# Side-chain swaps in a minibinder against a Halodesulfovibrio anti-sigma factor antagonist

Target sequence: MKVTFEKKGVVGMLHADGSLDASTAQQFEVLCMEHIDEMALKIVINFEKVSYISSAGLRSILILMKKVKMKQGELVFANLSSTVYDVFKISGFISILRIEDSLQDAITSLEA

Starting binder sequence: SEEEEEEEEERELIDEILEVRARVRQIADDEKREKLLGRLRKILMGIVDGDIPLEELEEALEAVEAELN

Co-folded model of the target and the binder:
């Protein structure tokens, strides 16, 4: 699991690359929080290269959402594959997460 | 430490919610299933919002789980 960071205006973008499973979920969480702790409070996580998510990954998503909210930040997920979207739907996460189809839509949503 | 114990307890609670949710999804009665799924969604939102004590969320989950027996 790799997470890279870039900034576009006031929005921080995190690009996740790899599967979110029991062996990677905690690393993903730590890497995201390192950038969030040091950067803007308006965050997009790009899931374009995330092909799979397990229950351990879902746990890390919830914890990440809570931690960002504690800093009074905003978190939006973008570019979900149909596989990952279906996992979020089955788990009941769709009504909890902020999801946009593209990075640009996610950025626009955070700038409003 | 107290902070480390609370974080571990929260992670365990999230795992339990997801396990109970998987069992609830198997309920044949549509009305009962949707009611319990709604309660689980509220518990998940309570974790994200962080404004509800963890013990209270645990009690809410136990009440849902009791409906499965």
């Amino acid at each position: 699991m790799k997470v890279t960071f870039e900034k576009k205006g006031v929005v921080g973008m995190l690009h996740a690359d790899g599967s979110l499973d029991a062996s990677t979920a905690q690393q993903f969480e730590v890497l995201c929080m390192e950038h969030i702790d040091e950067m803007a409070l308006k965050i997009v996580i790009n899931f374009e290269k995330v092909s799979y998510i397990s229950s351990a990954g879902l746990r890390s998503i919830l914890i990440l959402m809570k931690k960002v909210k504690m800093k009074q930040g905003e978190l939006v997920f973008a570019n979900l594959s149909s596989t990952v979207y279906d996992v979020f739907k089955i788990s009941g996460f769709i009504s909890i997460l902020r999801i946009e189809d593209s990075l640009q839509d996610a950025i626009t949503s955070l700038e409003a | 430490s107290e902070e480390e114990e609370e974080e571990e307890e929260e992670r365990e609670l999230i795992d339990e919610i997801l396990e109970v949710r998987a069992r609830v999804r198997q309920i044949a009665d549509d009305e009962k299933r949707e009611k319990l799924l709604g309660r689980l969604r509220k518990i998940l939102m309570g974790i994200v919002d962080g404004d509800i004590p963890l013990e209270e969320l645990e009690e809410a989950l136990e009440a849902v789980e009791a409906e499965l027996n």

The target is an anti-sigma factor antagonist from Halodesulfovibrio, possibly a single domain of it, and the binder is a helical protein of 69 residues. All structures and binding outcomes here are computed predictions, with no measured affinities behind them.

The site is mostly helical. Target residues L62, I63, M65, I90, F93 and I96 supply nonpolar surface, with the charged E29, R59, K66 and K69 nearby. Binder helix 1 runs past target R59 toward S91, while helix 2 faces target M65, K69 and I96. Each trial makes one or more swaps in the reference, the best design so far, and is compared with it.

## Trial 1: V48I and L68A

For the V48I and L68A variant, the predicted result is a gain in binding over the starting design. In helix 2, V48 rests against target M65, and the larger isoleucine reaches L62 as well. Binder R41 also settles against target I96. Position 68, in helix 3, has no lasting target contact with either side chain. Fuller nonpolar packing at 48 is the likelier explanation, although the swaps are not separated. Both enter the reference.

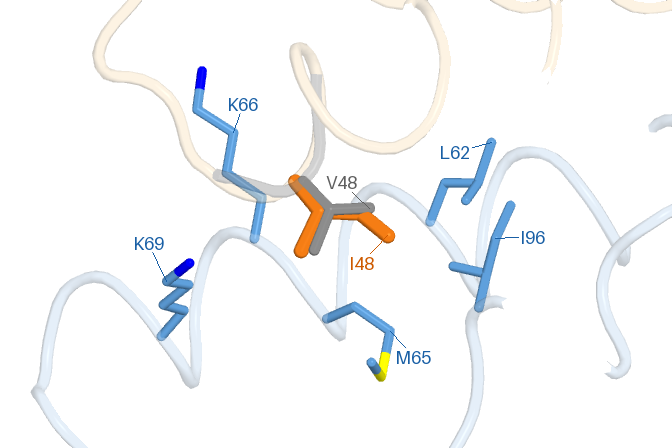
V48I with target L62, M65, K66, K69 and I96, showing the old side chain in gray, the new one in orange and target residues in blue. These views use one predicted model apiece and draw its polar contacts as dashes; only those that persist from model to model count as bonds in the text.

## Trial 2: L44E

The modelled interface after L44E is much less stable. L44, in helix 2, lies against target I96, whereas glutamate only grazes that residue and the neighboring L62, S91, G92 and F93. Binder R21 also loses its hydrogen bond to the backbone of target I90. A carboxylate is probably costly in this largely nonpolar patch, which offers no positive partner. The swap is dropped.

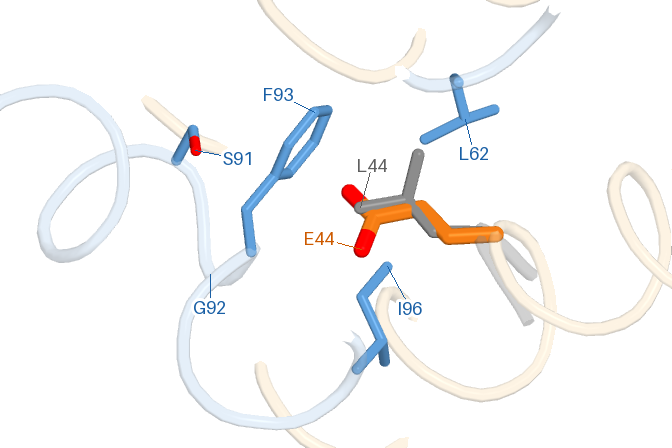
L44E with target L62, S91, G92, F93 and I96.

## Trial 3: I14L, L18V and L44P

Introducing I14L, L18V and L44P brings a steep decline in predicted binding. In helix 1, position 14 keeps target R59 and L62 but exchanges I63 for F93, and V18 meets F93 where leucine made only glancing contact. P44 also shifts to target F93, leaving I96. Binder R21 gains contact with target G92 but loses its hydrogen bond to S91, and binder R41 leaves I96. Proline lacks the amide hydrogen needed within a helix, making it a natural suspect, but the effects are not isolated. None of the swaps is kept.

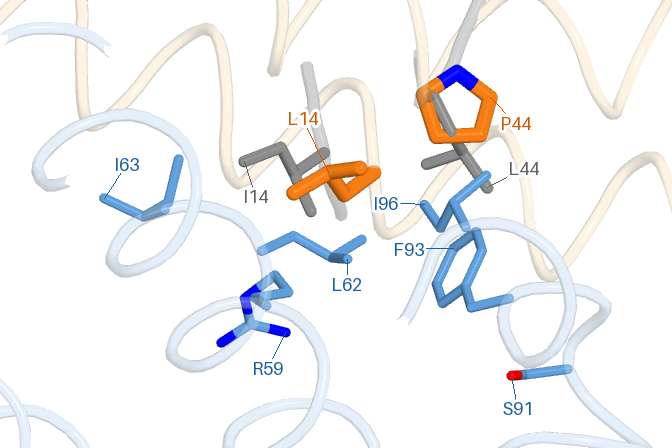
I14L and L44P with target R59, L62, I63, S91, F93 and I96.

## Trial 4: R25N

The R25N variant shows a loss in computed binding relative to the reference. R25, in helix 1, lies against target I90, which asparagine scarcely reaches. The long aliphatic stem of arginine presumably covers this nonpolar residue better than a short amide can. R25 stays.

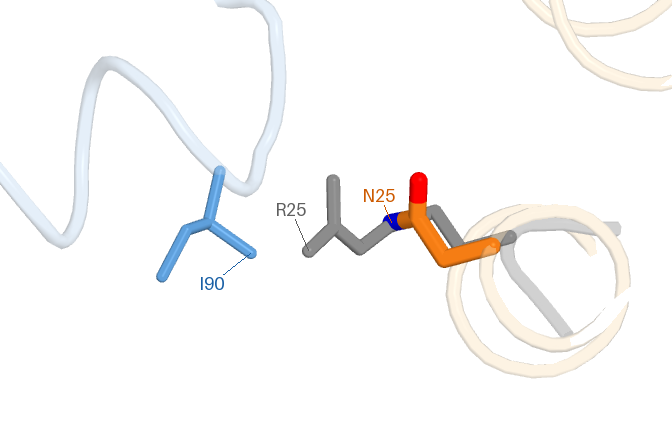
R25N with target I90.

## Trial 5: M45L

After M45L, the interface is predicted to be more stable. Both side chains sit against target I96 from helix 2, so the contacts do not explain the gain. Leucine is less flexible than methionine and may give up less freedom on binding. L45 joins the reference.

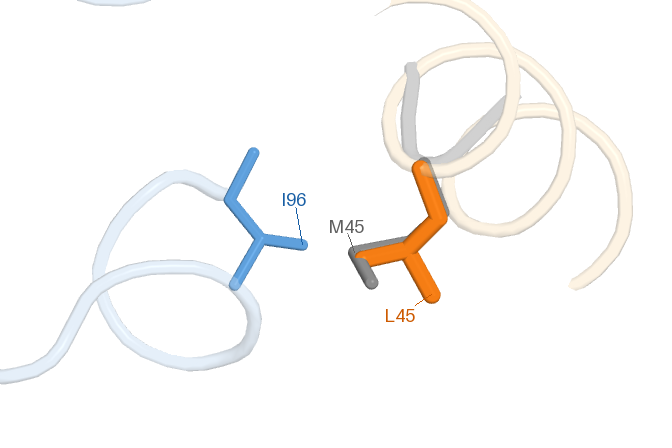
M45L with target I96.

## Trial 6: R21F and G50S

Introducing R21F and G50S produces a large drop in predicted binding. R21, in helix 1, hydrogen-bonds to the backbone of target I90 and S91. Phenylalanine lies against S91 and G92 but cannot make those bonds. Binder R25 takes up a bond to the target I90 backbone, and binder L18 and L44 gain contact with target F93. Loop position 50 only brushes target K66, and as serine brushes M70 too. The lost arginine bonds may outweigh the new contacts, though this pair alone cannot show that. Neither swap is kept.

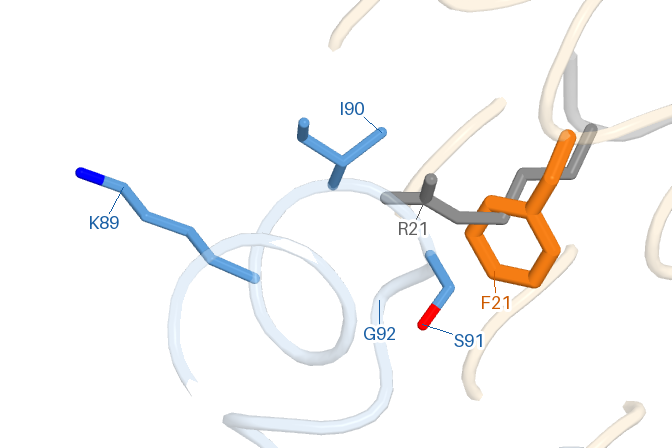
R21F with target K89, I90, S91 and G92.

## Trial 7: R21F

With R21F alone, the result is again a large predicted loss, so G50S is not needed to explain the previous decline. The ring replaces the arginine hydrogen bonds with packing against target S91 and G92. Binder L18 and R25 make the same new contacts as before, while binder R41 loses its bond to the target S95 backbone. In this background, the added packing apparently cannot repay the lost polar anchoring. The reference keeps R21.

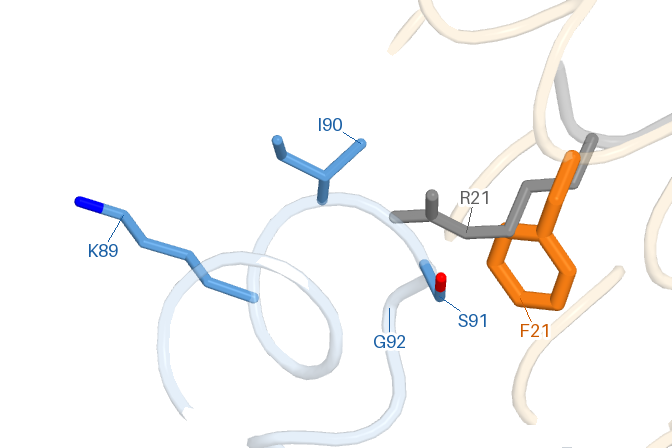
R21F with target K89, I90, S91 and G92.

## Trial 8: R21F, R41K and D49N

The modelled interface after R21F, R41K and D49N is far less stable. F21 touches target S91 without the arginine's backbone bonds. In helix 2, R41 hydrogen-bonds to target S95 and contacts I96, whereas lysine merely rests against S95. N49 replaces a salt bridge to target K69 with a hydrogen bond. Since R21F is damaging by itself, the cost of the other swaps is unclear, but they offer no rescue. All are discarded.

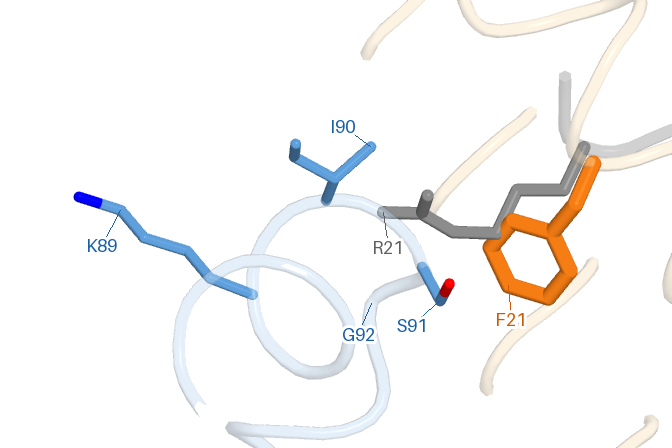
R21F with target K89, I90, S91 and G92.

## Trial 9: L44Y

Introducing L44Y gives no clear shift in predicted binding. Tyrosine keeps the leucine's contact with target I96, extends to L62, G92 and F93, and hydrogen-bonds to the S91 backbone. The patch appears to accommodate a large, neutral ring, but the contacts do not explain why the broader footprint brings no gain. L44 remains.

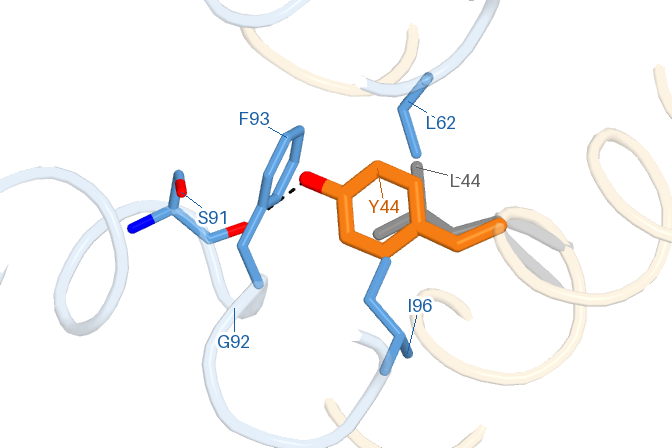
L44Y with target L62, S91, G92, F93 and I96.

## Trial 10: R21Y, R41K and D49N

For the R21Y, R41K and D49N variant, computed binding falls far below the reference. Y21 lies against target S91 and G92, and its hydroxyl does not restore the arginine's backbone bonds. K41 touches target S95 and I96 without hydrogen bonding, and N49 again gives up the salt bridge to target K69. Tyrosine thus seems no better than phenylalanine in this company. Nothing is carried forward.

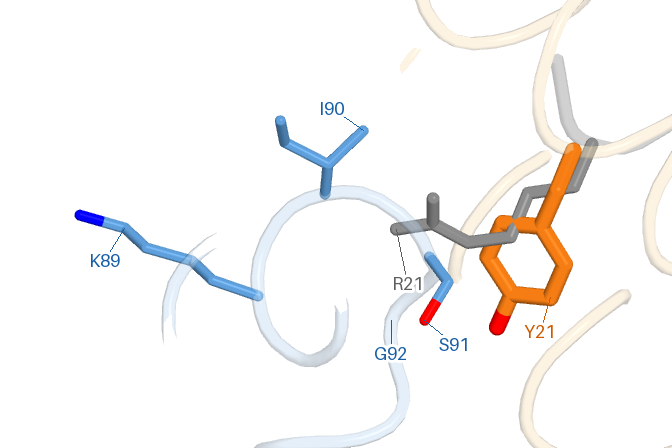
R21Y with target K89, I90, S91 and G92.

## Trial 11: E6Y

After E6Y, the interface is predicted to be about as stable as before. E6, early in helix 1, has no persistent target contact, while tyrosine hydrogen-bonds to target K66. Such a peripheral bond probably competes with water, and that lysine already pairs with binder E10. The swap is not adopted.

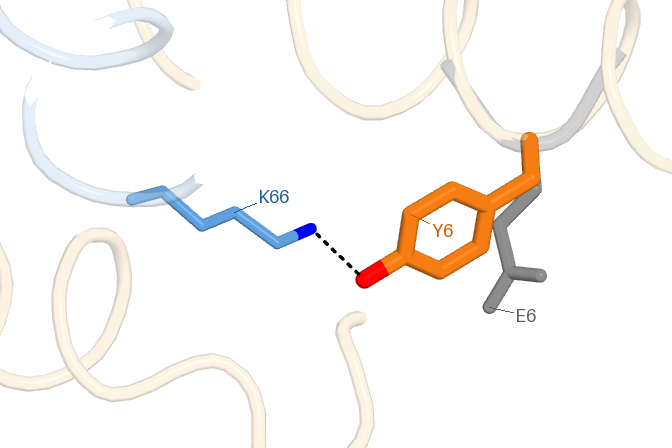
E6Y with target K66.

## Trial 12: R21W, R41N and I48W

Introducing R21W, R41N and I48W causes a severe decline in predicted binding. The original residues hydrogen-bond to target I90, S91 and S95 and cover L62 and M65. The variant cannot be placed reliably on the target, so its contacts cannot be read. Crowding by the tryptophans and lost arginine bonds are both possible causes. The reference is unchanged.

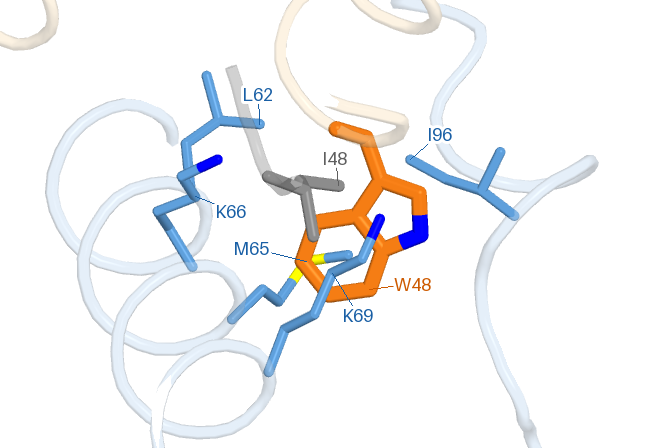
I48W with target L62, M65, K66, K69 and I96.

## Trial 13: E12A, R21F and L44Y

The E12A, R21F and L44Y variant gives a predicted gain over the reference. Position 12, in helix 1, has no stable target contact before or after. F21 lies against target S91 and G92, while Y44 spans L62, G92, F93 and I96 and hydrogen-bonds to the S91 backbone. Binder L18 gains target S55 and F93, although binder R41 loses its S95 backbone bond and its hold on I96.

On the same reference, R21F alone is strongly unfavorable and L44Y alone is neutral. One reading is that tyrosine takes over the S91 backbone bond from arginine, freeing position 21 to contribute a ring. E12A is not tested separately and may also contribute. All three swaps enter the reference.

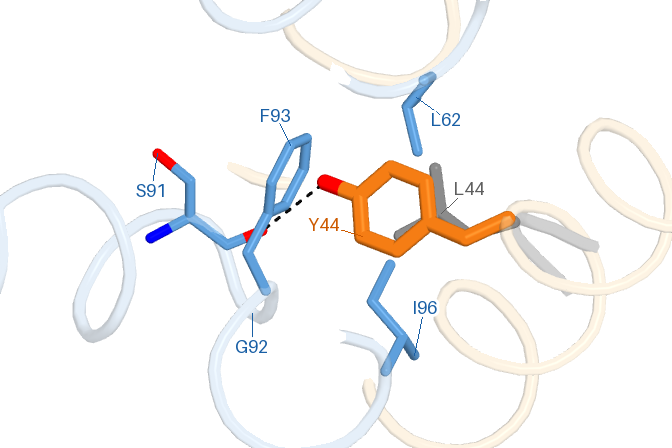
L44Y with target L62, S91, G92, F93 and I96.

## Trial 14: F21M

The modelled interface after F21M is less stable. Methionine retains target S91 but not G92, and binder L18 loses target F93. Binder R25 and R41 gain hydrogen bonds to the backbone of target K89 and S95, respectively, which apparently do not compensate. With Y44 present, a flat, rigid ring seems to suit this surface better than a flexible chain. F21 stays.

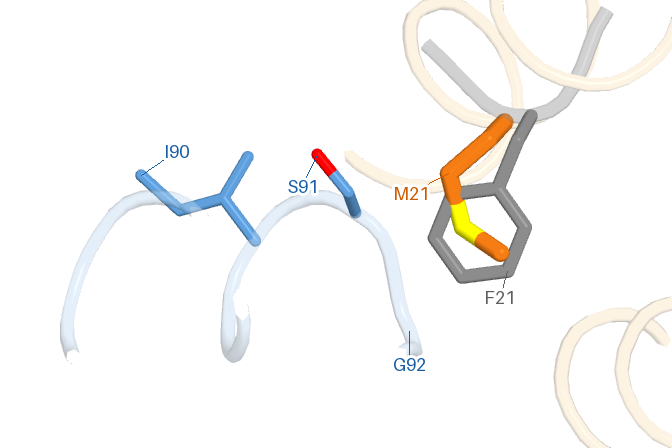
F21M with target I90, S91 and G92.

## Trial 15: E6Y and G50S

Introducing E6Y and G50S leaves predicted binding essentially unchanged. Y6 again adds a hydrogen bond to target K66, and S50 rests against target K66 and M70 where glycine only skimmed K66. These contacts at the rim may be too exposed to add much. Neither swap is retained.

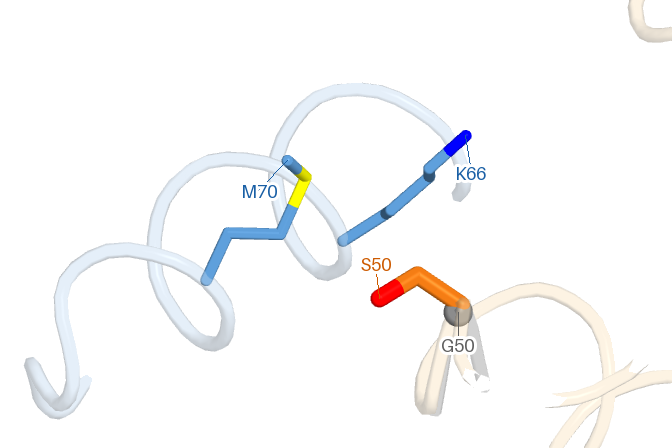
G50S with target K66 and M70.

## Trial 16: L45I

For L45I, the computed result is parity with the reference. Isoleucine contacts target I96 just as leucine does, suggesting that either branched nonpolar side chain serves here. L45 is kept.

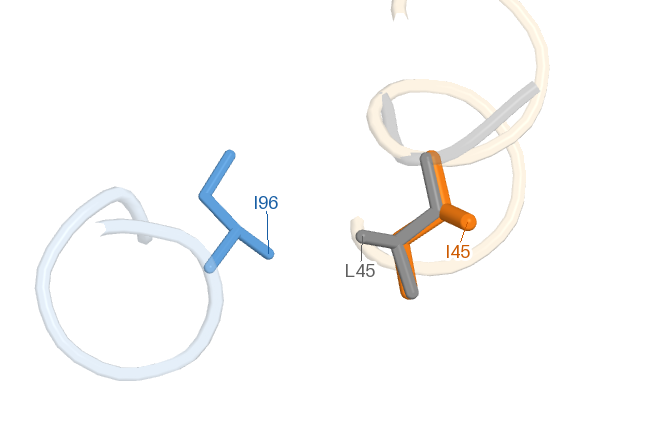
L45I with target I96.

## Trial 17: E10Q, I48L and G50S

After E10Q, I48L and G50S, the interface is predicted to be much less stable. In helix 1, Q10 reduces the salt bridge with target K66 to a hydrogen bond. L48 keeps target M65 but trades L62 for K66, and S50 only brushes K66 and M70. The backbone of binder I47 gains a bond to target K66, but binder D49 loses its salt bridge to target K69 and binder L18 leaves target S55. Weaker charge pairing and altered packing at 48 are both plausible causes and cannot be separated. The swaps are dropped.

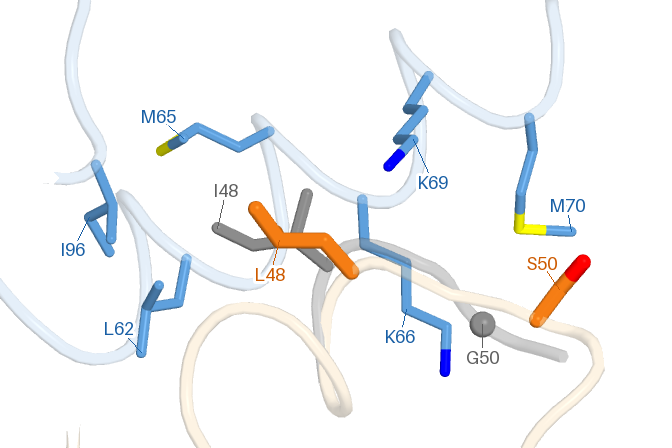
I48L and G50S with target L62, M65, K66, K69, M70 and I96.

## Trial 18: R41K, K42Q and N69Q

Introducing R41K, K42Q and N69Q yields no appreciable shift in predicted binding. In this reference, R41 only skims target G92, S95 and I96, so lysine, which settles against G92, probably has little to replace. Binder positions 42, in helix 2, and 69, at the chain end, make no lasting target contact in either form. The reference stands.

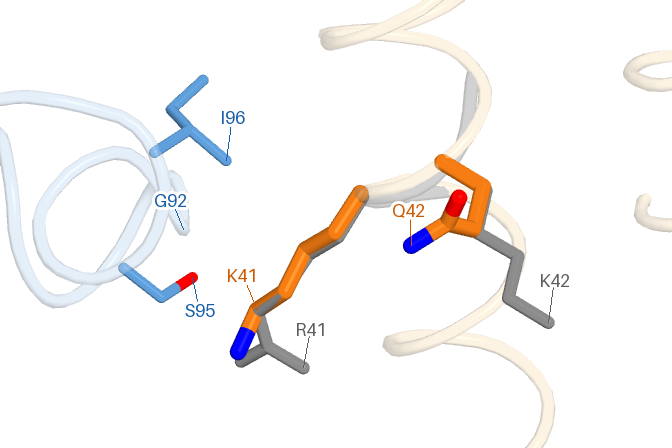
R41K and K42Q with target G92, S95 and I96.

## Trial 19: V24A, E31A and R41K

The V24A, E31A and R41K variant is level with the reference in computed binding. K41 again meets target G92. Positions 24, in helix 1, and 31, in helix 2, have no sustained target contact before or after, consistent with their tolerating alanine. These swaps are not adopted.

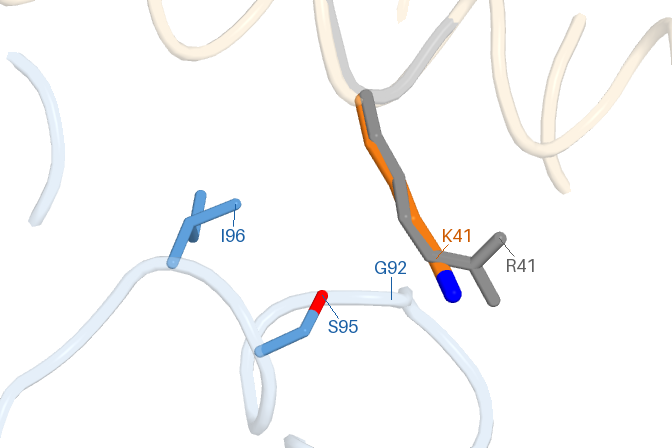
R41K with target G92, S95 and I96.

## Final design

The best design is that of trial 13, carrying E12A, R21F, L44Y, M45L, V48I and L68A. It is predicted to bind far better than the starting design, with a confidently modelled interface.

Final binder sequence: SEEEEEEEEERALIDEILEVFARVRQIADDEKREKLLGRLRKIYLGIIDGDIPLEELEEALEAVEAEAN

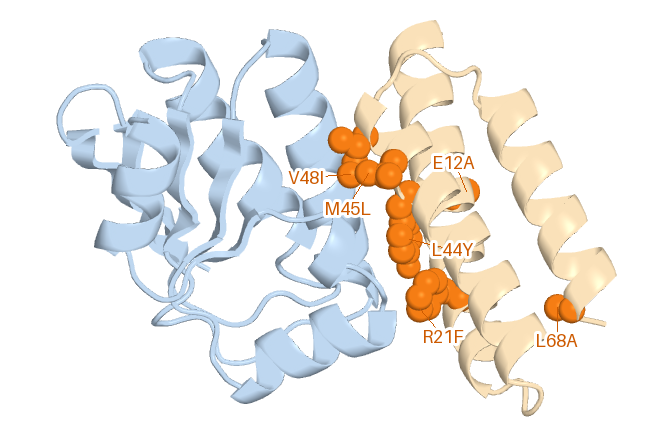
The final complex, with the target in pale blue, the binder in pale orange and side chains that differ from the start as orange spheres.

## What the target wants from a binder

The predictions favor a nonpolar center contributed by helices 1 and 2. Binder I14 and I48 flank target L62, binder L18 reaches target L58 and F93, and leucine or isoleucine at 45 covers target I96. Near target S91 and G92, the favored arrangement is F21 together with Y44, whose hydrogen bond satisfies the target backbone. While 44 is leucine, arginine is preferred at 21. Position 25 favors the long arginine over a short amide against target I90.

Around this center, the best model pairs binder E10, D15 and D49 with target K66, R59 and K69, respectively, and binder R11 with target E29. These charges seem worth preserving, although none is tested alone.

The predictions argue against glutamate at 44, a ring at 21 without its accompanying swaps, and methionine at 21 or 45. Proline at 44 and tryptophan at 21 or 48 are also suspect, though seen only in combinations. Extra rim contacts from positions 6 and 50 bring no expected benefit.